# Minibinder designs against a predicted Pseudomonadota transcriptional regulator

Target, a predicted transcriptional regulator from Pseudomonadota: MKDTDLVARLGKRIQQLRKSEKLTLEQLAQQSNVSRSMLSQIERGQANPTFATLWNLTRAMGIEWSELVDESEGVSHSPIEHIIAAQTPKIDNPQGGYHLSILSPPHLVGSIEWYELRMRPQGKLESQAHTQGCMEHLTVLSGQLEVVSGTQSQRLAQGDTARYHADVAHTIQNPGDSDTIALLVVMNHSHR

Starting binder: MDSKEEREEILQKLFLKFLEYVKSNKNMSDEEKQEYGTILYLFGRVYKEGDDEAFNYLEERFNR

Predicted structure:
């Protein structure tokens, strides 16, 4: 598809979604931190929005990314969003012996993220330092883990919770002889 | 030279290709919806955290 055609359709769709949310250009511009002039140009297909602009617009309107290309009428807003387990986004790392189910919505990446971690015996998840002030919360639901943050380490039994700085190098590993299931929450301190 | 502006331009082009894939595949299976969610997460990782592995994955997925 040619970029110009998609840009024009995105602009029209953004306008449609904004109007369905009962928002003026000014209101959406303020909520999305996009200038009113730029938003007007985008809606008319006269400016190619950056990815950052699209991210901010979807967050401000509270819509899913697929709605940007859905040409159907209206906006589908359910008071309860339901993601079935079979559709839950996942990352496999067979070399590290672990599997992450991504439980948090994509639009919260960089603010708060949470995962189900499944780790085989001797599995290891090594992480580089995250942004300054980042914290992780780790609760073992089944099995055991060991967490290393900087120079400190802690073994965790079933039901245990660790909270640690994640703005230093850190490692989660399964020293046991059975699979472990844990809940991992990553919280960034920026602007909250 | 990978400036912040150059990466954002590449990321935008990859995202437009992804949106076209979503539009053309209206009846996604559970596995396709799972991948759709993972790709969105990876775009977020690139934009918010500068995740190089996520960026390389997205380039390979949509520029091959």
């Amino acid at each position: 598809m040619k970029d110009t055609d998609l840009v024009a359709r995105l602009g029209k769709r953004i306008q449609q979604l904004r109007k369905s949310e009962k928002l003026t250009l000014e209101q959406l511009a303020q909520q999305s931190n996009v200038s009113r002039s730029m938003l007007s140009q985008i809606e008319r297909g006269q400016a190619n929005p950056t990815f950052a602009t699209l991210w901010n617009l979807t967050r401000a309107m509270g819509i899913e990314w697929s709605e940007l290309v859905d040409e159907s009428e209206g906006v589908s807003h359910s008071p309860i969003e339901h993601i079935i387990a079979a559709q839950t986004p996942k990352i496999d790392n067979p070399q590290g012996g672990y599997h992450l189910s991504i439980l948090s919505p994509p639009h919260l990446v960089g603010s708060i993220e949470w995962y189900e971690l499944r780790m085989r015996p001797q599995g290891k998840l090594e992480s580089q330092a995250h942004t300054q002030g980042c914290m992780e919360h780790l609760t073992v639901l089944s099995g055991q883990l060991e967490v290393v943050s900087g120079t400190q380490s802690q073994r965790l039994a079933q039901g245990d919770t660790a909270r640690y700085h994640a703005d230093v190098a850190h490692t989660i590993q399964n020293p046991g002889d059975s699979d472990t299931i844990a809940l991992l929450v990553v919280m960034n301190h920026s602007h909250r | 030279m990978d400036s912040k502006e150059e990466r954002e331009e590449i990321l935008q082009k990859l995202f437009l290709k992804f949106l076209e894939y979503v539009k053309s595949n209206k009846n996604m299976s559970d596995e396709e919806k799972q991948e759709y969610g993972t790709i969105l997460y990876l775009f977020g990782r690139v934009y918010k955290e500068g995740d190089d592995e996520a960026f390389n994955y997205l380039e390979e997925r949509f520029n091959r």

All structures and binding effects here were computed, not measured.

## 1. L11M, L16M, Q34L, G37L

Binder L11 touched target F51, and L16 touched target L6. Q34 hydrogen-bonded to the target's A86 backbone, while G37 grazed target P89 and P106. The substitutions were expected to hurt greatly, so the start remained the running best. No reliable pose emerged to explain why.

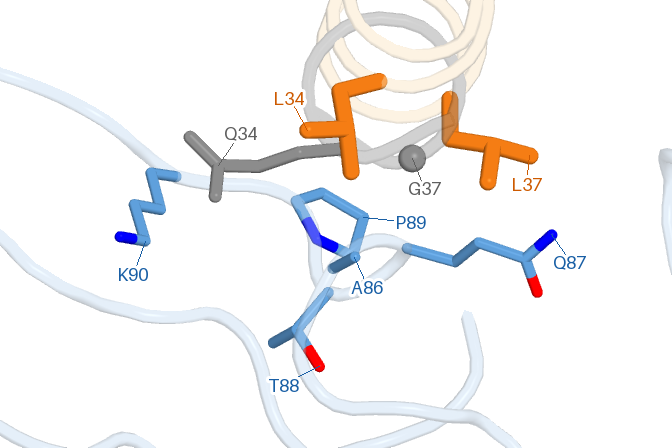
Q34L and G37L near target A86–K90, with old side chains gray, new ones orange and target residues blue. Throughout, dashed lines are the polar contacts of just the one model drawn; the discussion ignores those that don't recur across predictions.

## 2. G37W, L40Y

Binder G37 offered little contact, and L40 rested on target W65 and P106. Enlarging both made no appreciable predicted difference, and neither was kept. W37 reached target E64, I83, P89 and P106, and Y40 added target W55 and E64. This patch apparently had room for rings without rewarding them.

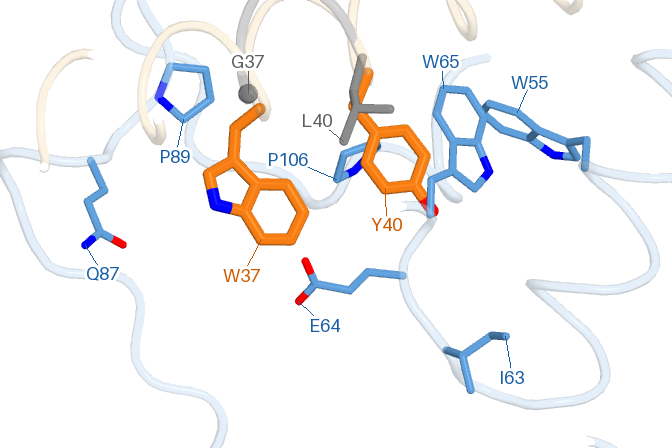
G37W and L40Y near target W55, E64, W65, P89 and P106.

## 3. Q12R, K33R, Q34H, Y47W

Binder Q12 hydrogen-bonded to target N48 and P49, K33 and Q34 met target Q87, and Y47 covered target F51, A52 and W55. This design was expected to hurt binding badly and was dropped. R33 and W47 kept their partners, but R12 and H34 lost the glutamines' hydrogen bonds, a plausible cause.

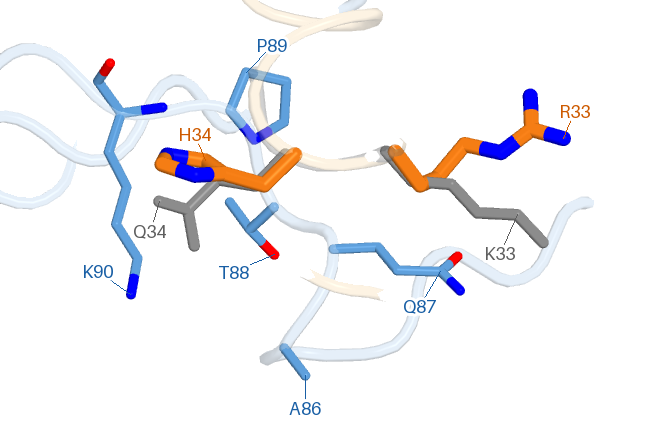
Q34H and K33R near target A86–K90.

## 4. L19M, V22M, K33Q, L40F

Binder L19 and V22 touched target V69, K33 met target Q87, and L40 met target W65 and P106. Expected to hurt, the set was discarded. M19 shifted to target L6, M22 added target W65, F40 added target F51, and Q33 kept its partner. Losses elsewhere, including binder Y36's hydrogen bond to target S66, may have outweighed these gains.

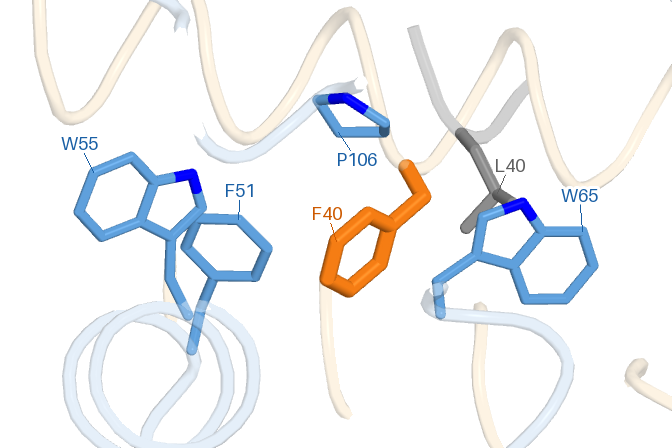
L40F near target F51, W55, W65 and P106.

## 5. K23Y, K33R, Q34R, Y41F

Binder K23 paired with target E71 but sat near the target's positive R9. K33 and Q34 touched target Q87, and Y41 hydrogen-bonded to target Y115. Together the substitutions were expected to help, and this became the running best.

Y23 lay against target M1, L6, R9 and E71. R33 formed a salt bridge with target D70, R34 added target T88, and F41 stayed against target I102, V109 and Y115 without the hydrogen bond. Relieved repulsion at position 23 and the new salt bridge may have contributed, though no substitution was isolated.

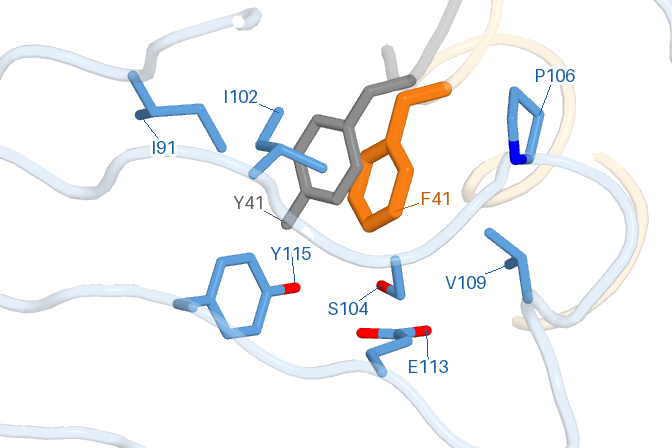
Y41F near target I102, V109, E113 and Y115.

## 6. Q12T, F15Y, E20V, D30L

Binder Q12, E20 and D30 hydrogen-bonded to target N48, M1 and Q87 respectively, and F15 nestled among target F51, L54, W65 and V69. The combination was expected to hurt severely and was not kept. Those bonds disappeared, although T12 bonded to the target's F51 backbone and Y15 to target W65. Lost polar contacts, or a hydroxyl in a hydrophobic pocket, could be responsible.

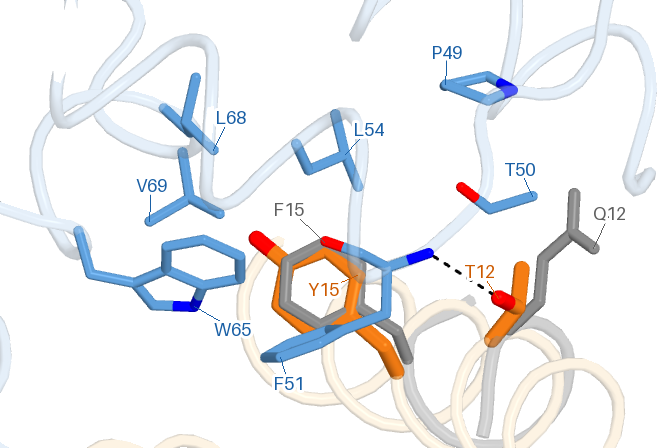
F15Y and Q12T near target P49, F51, L54 and W65.

## 7. M28P, G44A

Binder M28, in a loop, had no lasting target contact, and G44, in helix 2, only brushed target W55 and V109. The pair was expected to help and joined the running best. A44 fitted against target W55, P106 and V109, while P28 skimmed target S72. The methyl probably filled a small gap and steadied the helix, though proline may also have stiffened the loop.

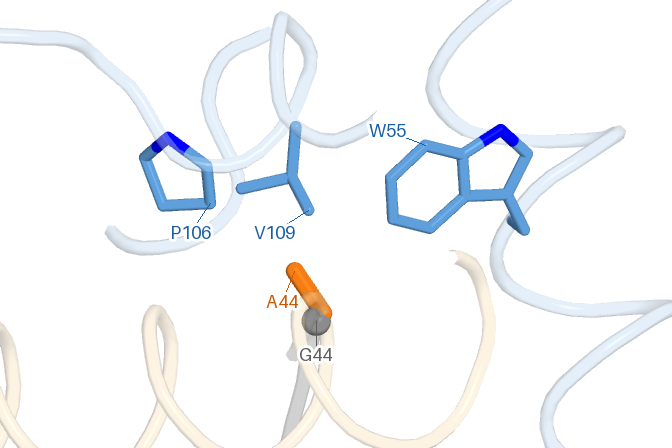
G44A near target W55, P106 and V109.

## 8. Y36Q, N56E

Binder Y36 grazed target D70, and N56, in helix 3, had no consistent partner. Predicted binding was essentially unchanged, so the running best stood. Neither new residue engaged the target, suggesting that both positions were peripheral.

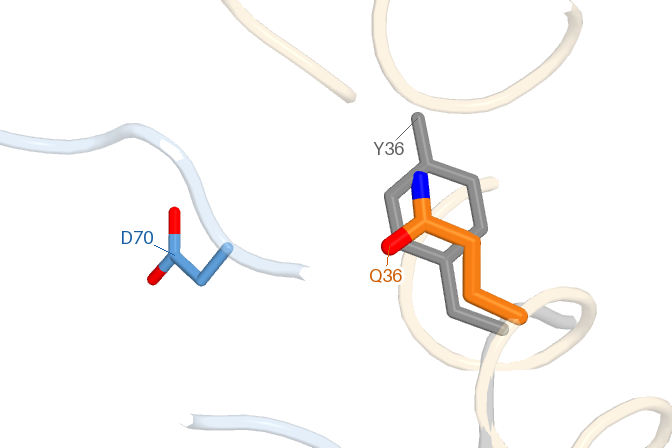
Y36Q near target D70.

## 9. E20T, D30W, T38H, E49L

Binder E20, D30 and T38 hydrogen-bonded to target M1, Q87 and K90 respectively, and E49 touched target G110. Replacing them was expected to hurt greatly, and the design was dropped. W30, H38 and L49 reached target I84, I91 and V109 respectively, but all three bonds vanished, as did binder Q12's to target N48. Added hydrophobic contact apparently could not compensate.

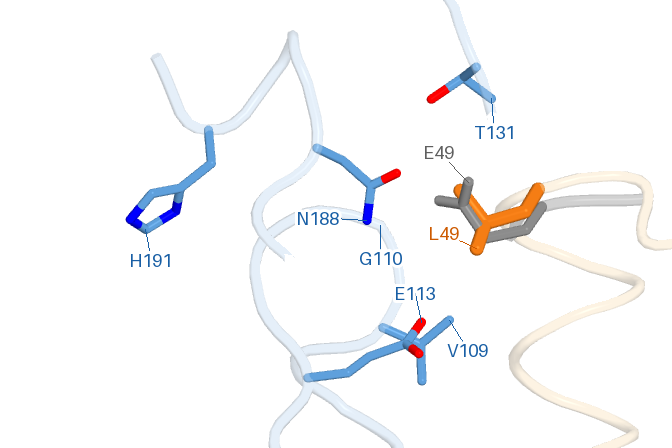
E49L near target V109, G110 and E113.

## 10. E20K, R34K, T38D, F41M

Binder E20, R34 and T38 bonded to the target backbone, and F41 lay against target I102, V109, E113 and Y115. This set, expected to hurt markedly, was rejected. The backbone bonds were lost, and M41 touched only target I102 and P106. Lysine probably could not reproduce arginine's multiple bonds, nor methionine the ring's broad face.

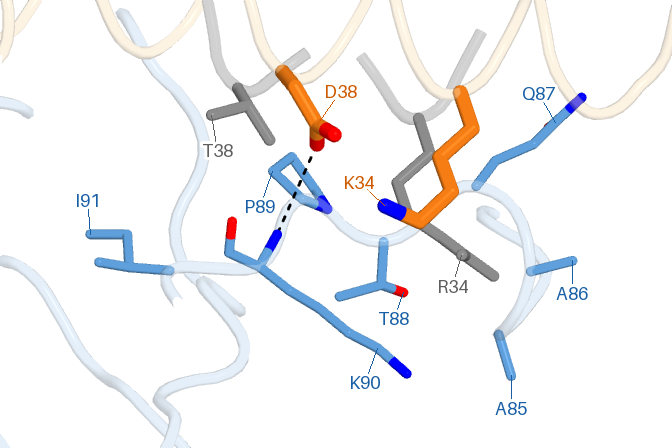
R34K and T38D near target A85–I91.

## 11. L16D, Y23Q, D30L, F41Y

Binder L16 touched target D3, V7 and N48, and Y23 covered target M1, L6, R9 and E71. D30 bonded to target Q87, and F41 faced target Y115. The changes were expected to hurt heavily, and none was retained. Y41 hydrogen-bonded to target E113 and Y115, but L30 lost its bond, and D16 and Q23 largely disengaged, probably loosening helix 1's hold.

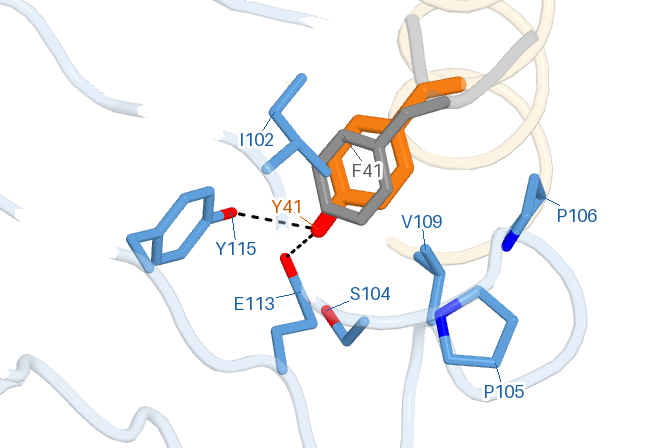
F41Y near target I102, V109, E113 and Y115.

## 12. L16N, E20I, D30L, F43V

Binder L16 and F43 touched target V7 and F51 respectively, while E20 and D30 bonded to target M1 and Q87. The running best stayed, since these substitutions were expected to hurt. N16 moved to target L6 and V43 still met target F51, but I20 and L30 could not form side-chain hydrogen bonds, possibly part of the cost.

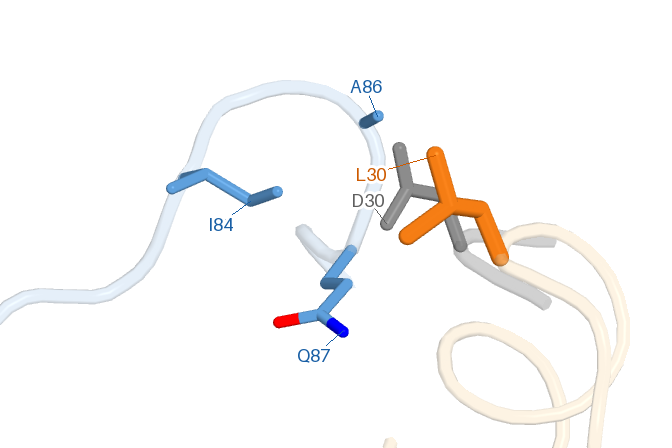
D30L near target I84, A86 and Q87.

## 13. L11T, E49Q

Binder L11 leaned on target F51, and E49 on target G110. The pair was expected neither to help nor to hurt and was set aside. Both replacements made only glancing contact, so the original contacts seemed dispensable.

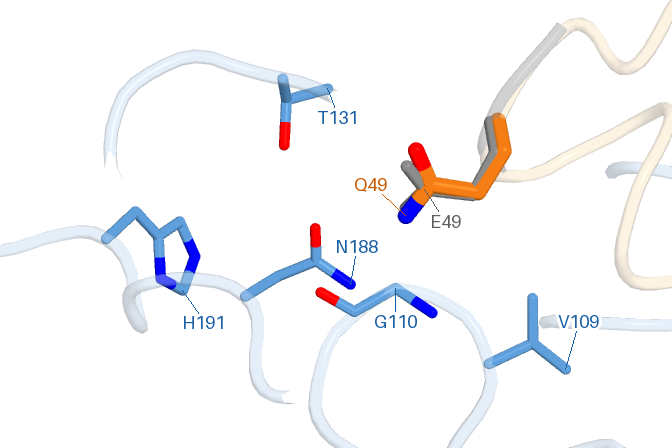
E49Q near target V109, G110, T131 and N188.

## 14. E20K, E32D

Binder E20 bonded to the target's M1 backbone and touched its L6, while E32 had no regular partner. The prediction hardly moved, and neither change was kept. K20 retained only target L6, and D32 stayed unengaged. Losing E20's bond alone therefore seemed unlikely to explain earlier setbacks.

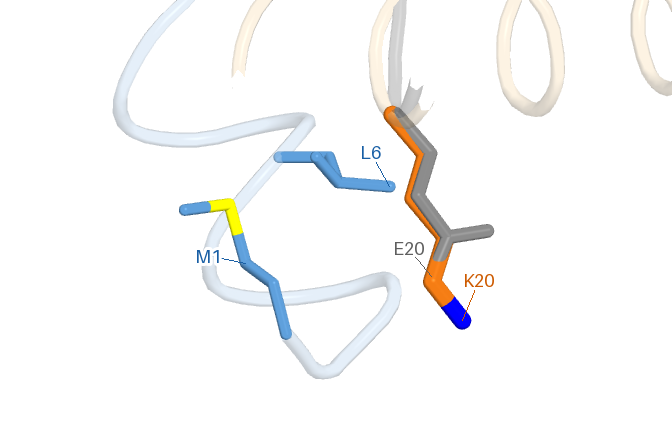
E20K near target M1 and L6.

## 15. R45K, E49Q

Binder R45 formed a salt bridge with target E113, and E49 touched target G110. Little effect was expected, leaving the running best in place. K45 preserved the bridge and Q49 met target V109 and G110, suggesting that either positive side chain served at 45.

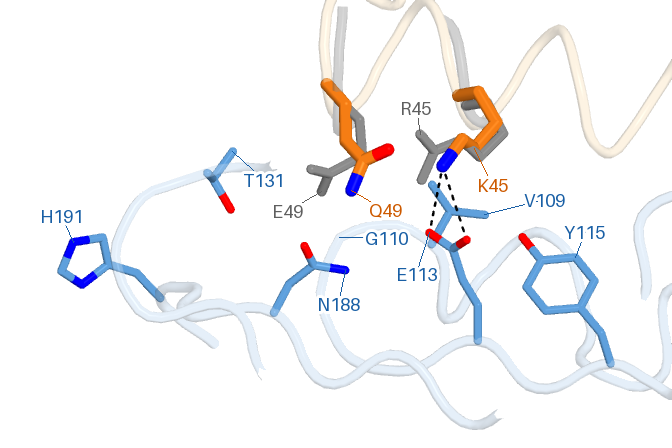
R45K and E49Q near target V109, G110 and E113.

## 16. Y23E, R33H, T38L, Y47M

Binder Y23 covered the target's N-terminal region, R33 paired with target D70 and E73, T38 bonded to target K90, and Y47 met target F51, A52 and W55. The design was expected to hurt binding and went no further. E23 paired with target R9 but approached the negative target E71. H33 lost the salt bridges and L38 the bond, while M47 kept its partners. Poorer charge matching and packing were plausible causes.

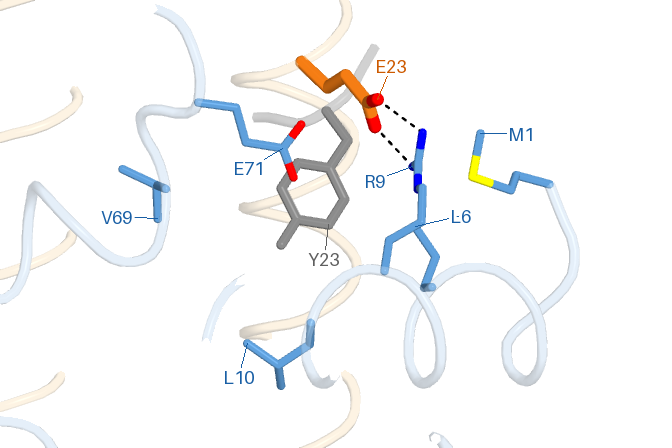
Y23E near target M1, L6, R9 and E71.

## 17. D30Q, T38Q, F41W, Y47F

Binder D30 and T38 bonded to target Q87 and K90, while F41 faced target Y115 and Y47 target W55. Predicted binding stayed about level, and the set was not adopted. Both bonds disappeared, along with binder R34's bonds to the target backbone. F47 kept its partners, and W41 reached target I91 and hydrogen-bonded to target E113, perhaps compensating.

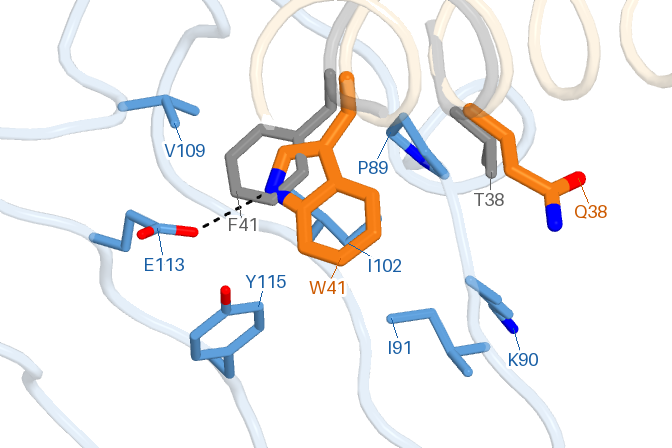
F41W and T38Q near target K90, I91, E113 and Y115.

## The final design

Design 7 was best overall, carrying K23Y, M28P, K33R, Q34R, Y41F and G44A. Together they were expected to help greatly relative to the start, with a confidently modelled interface.

Final binder: MDSKEEREEILQKLFLKFLEYVYSNKNPSDEERREYGTILFLFARVYKEGDDEAFNYLEERFNR

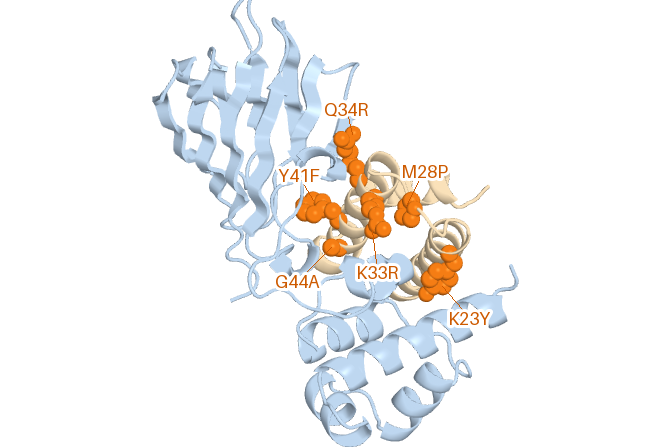
The final complex, with the target pale blue, the binder pale orange and substituted side chains as orange spheres.

## What this target wants

On binder helix 1, the predictions favored glutamine at 12 for backbone hydrogen bonds, phenylalanine at 15 against target F51 and W65, leucines at 16 and 19, and tyrosine at 23 beside target R9 and E71.

On helix 2, they favored arginine at 33 for target D70 and E73, arginine at 34 along target A86–K90, an aromatic ring at 41, and a positive charge at 45 for target E113. Alanine at 44, facing target W55, was favored together with proline at loop position 28.

They disfavored designs that replaced binder Q12, made position 16 polar, removed the ring at 23 or put hydrophobic residues at 30. Binder positions 11, 20, 36 and 49 tolerated some change. Because substitutions always came in groups, these individual preferences remain inferences.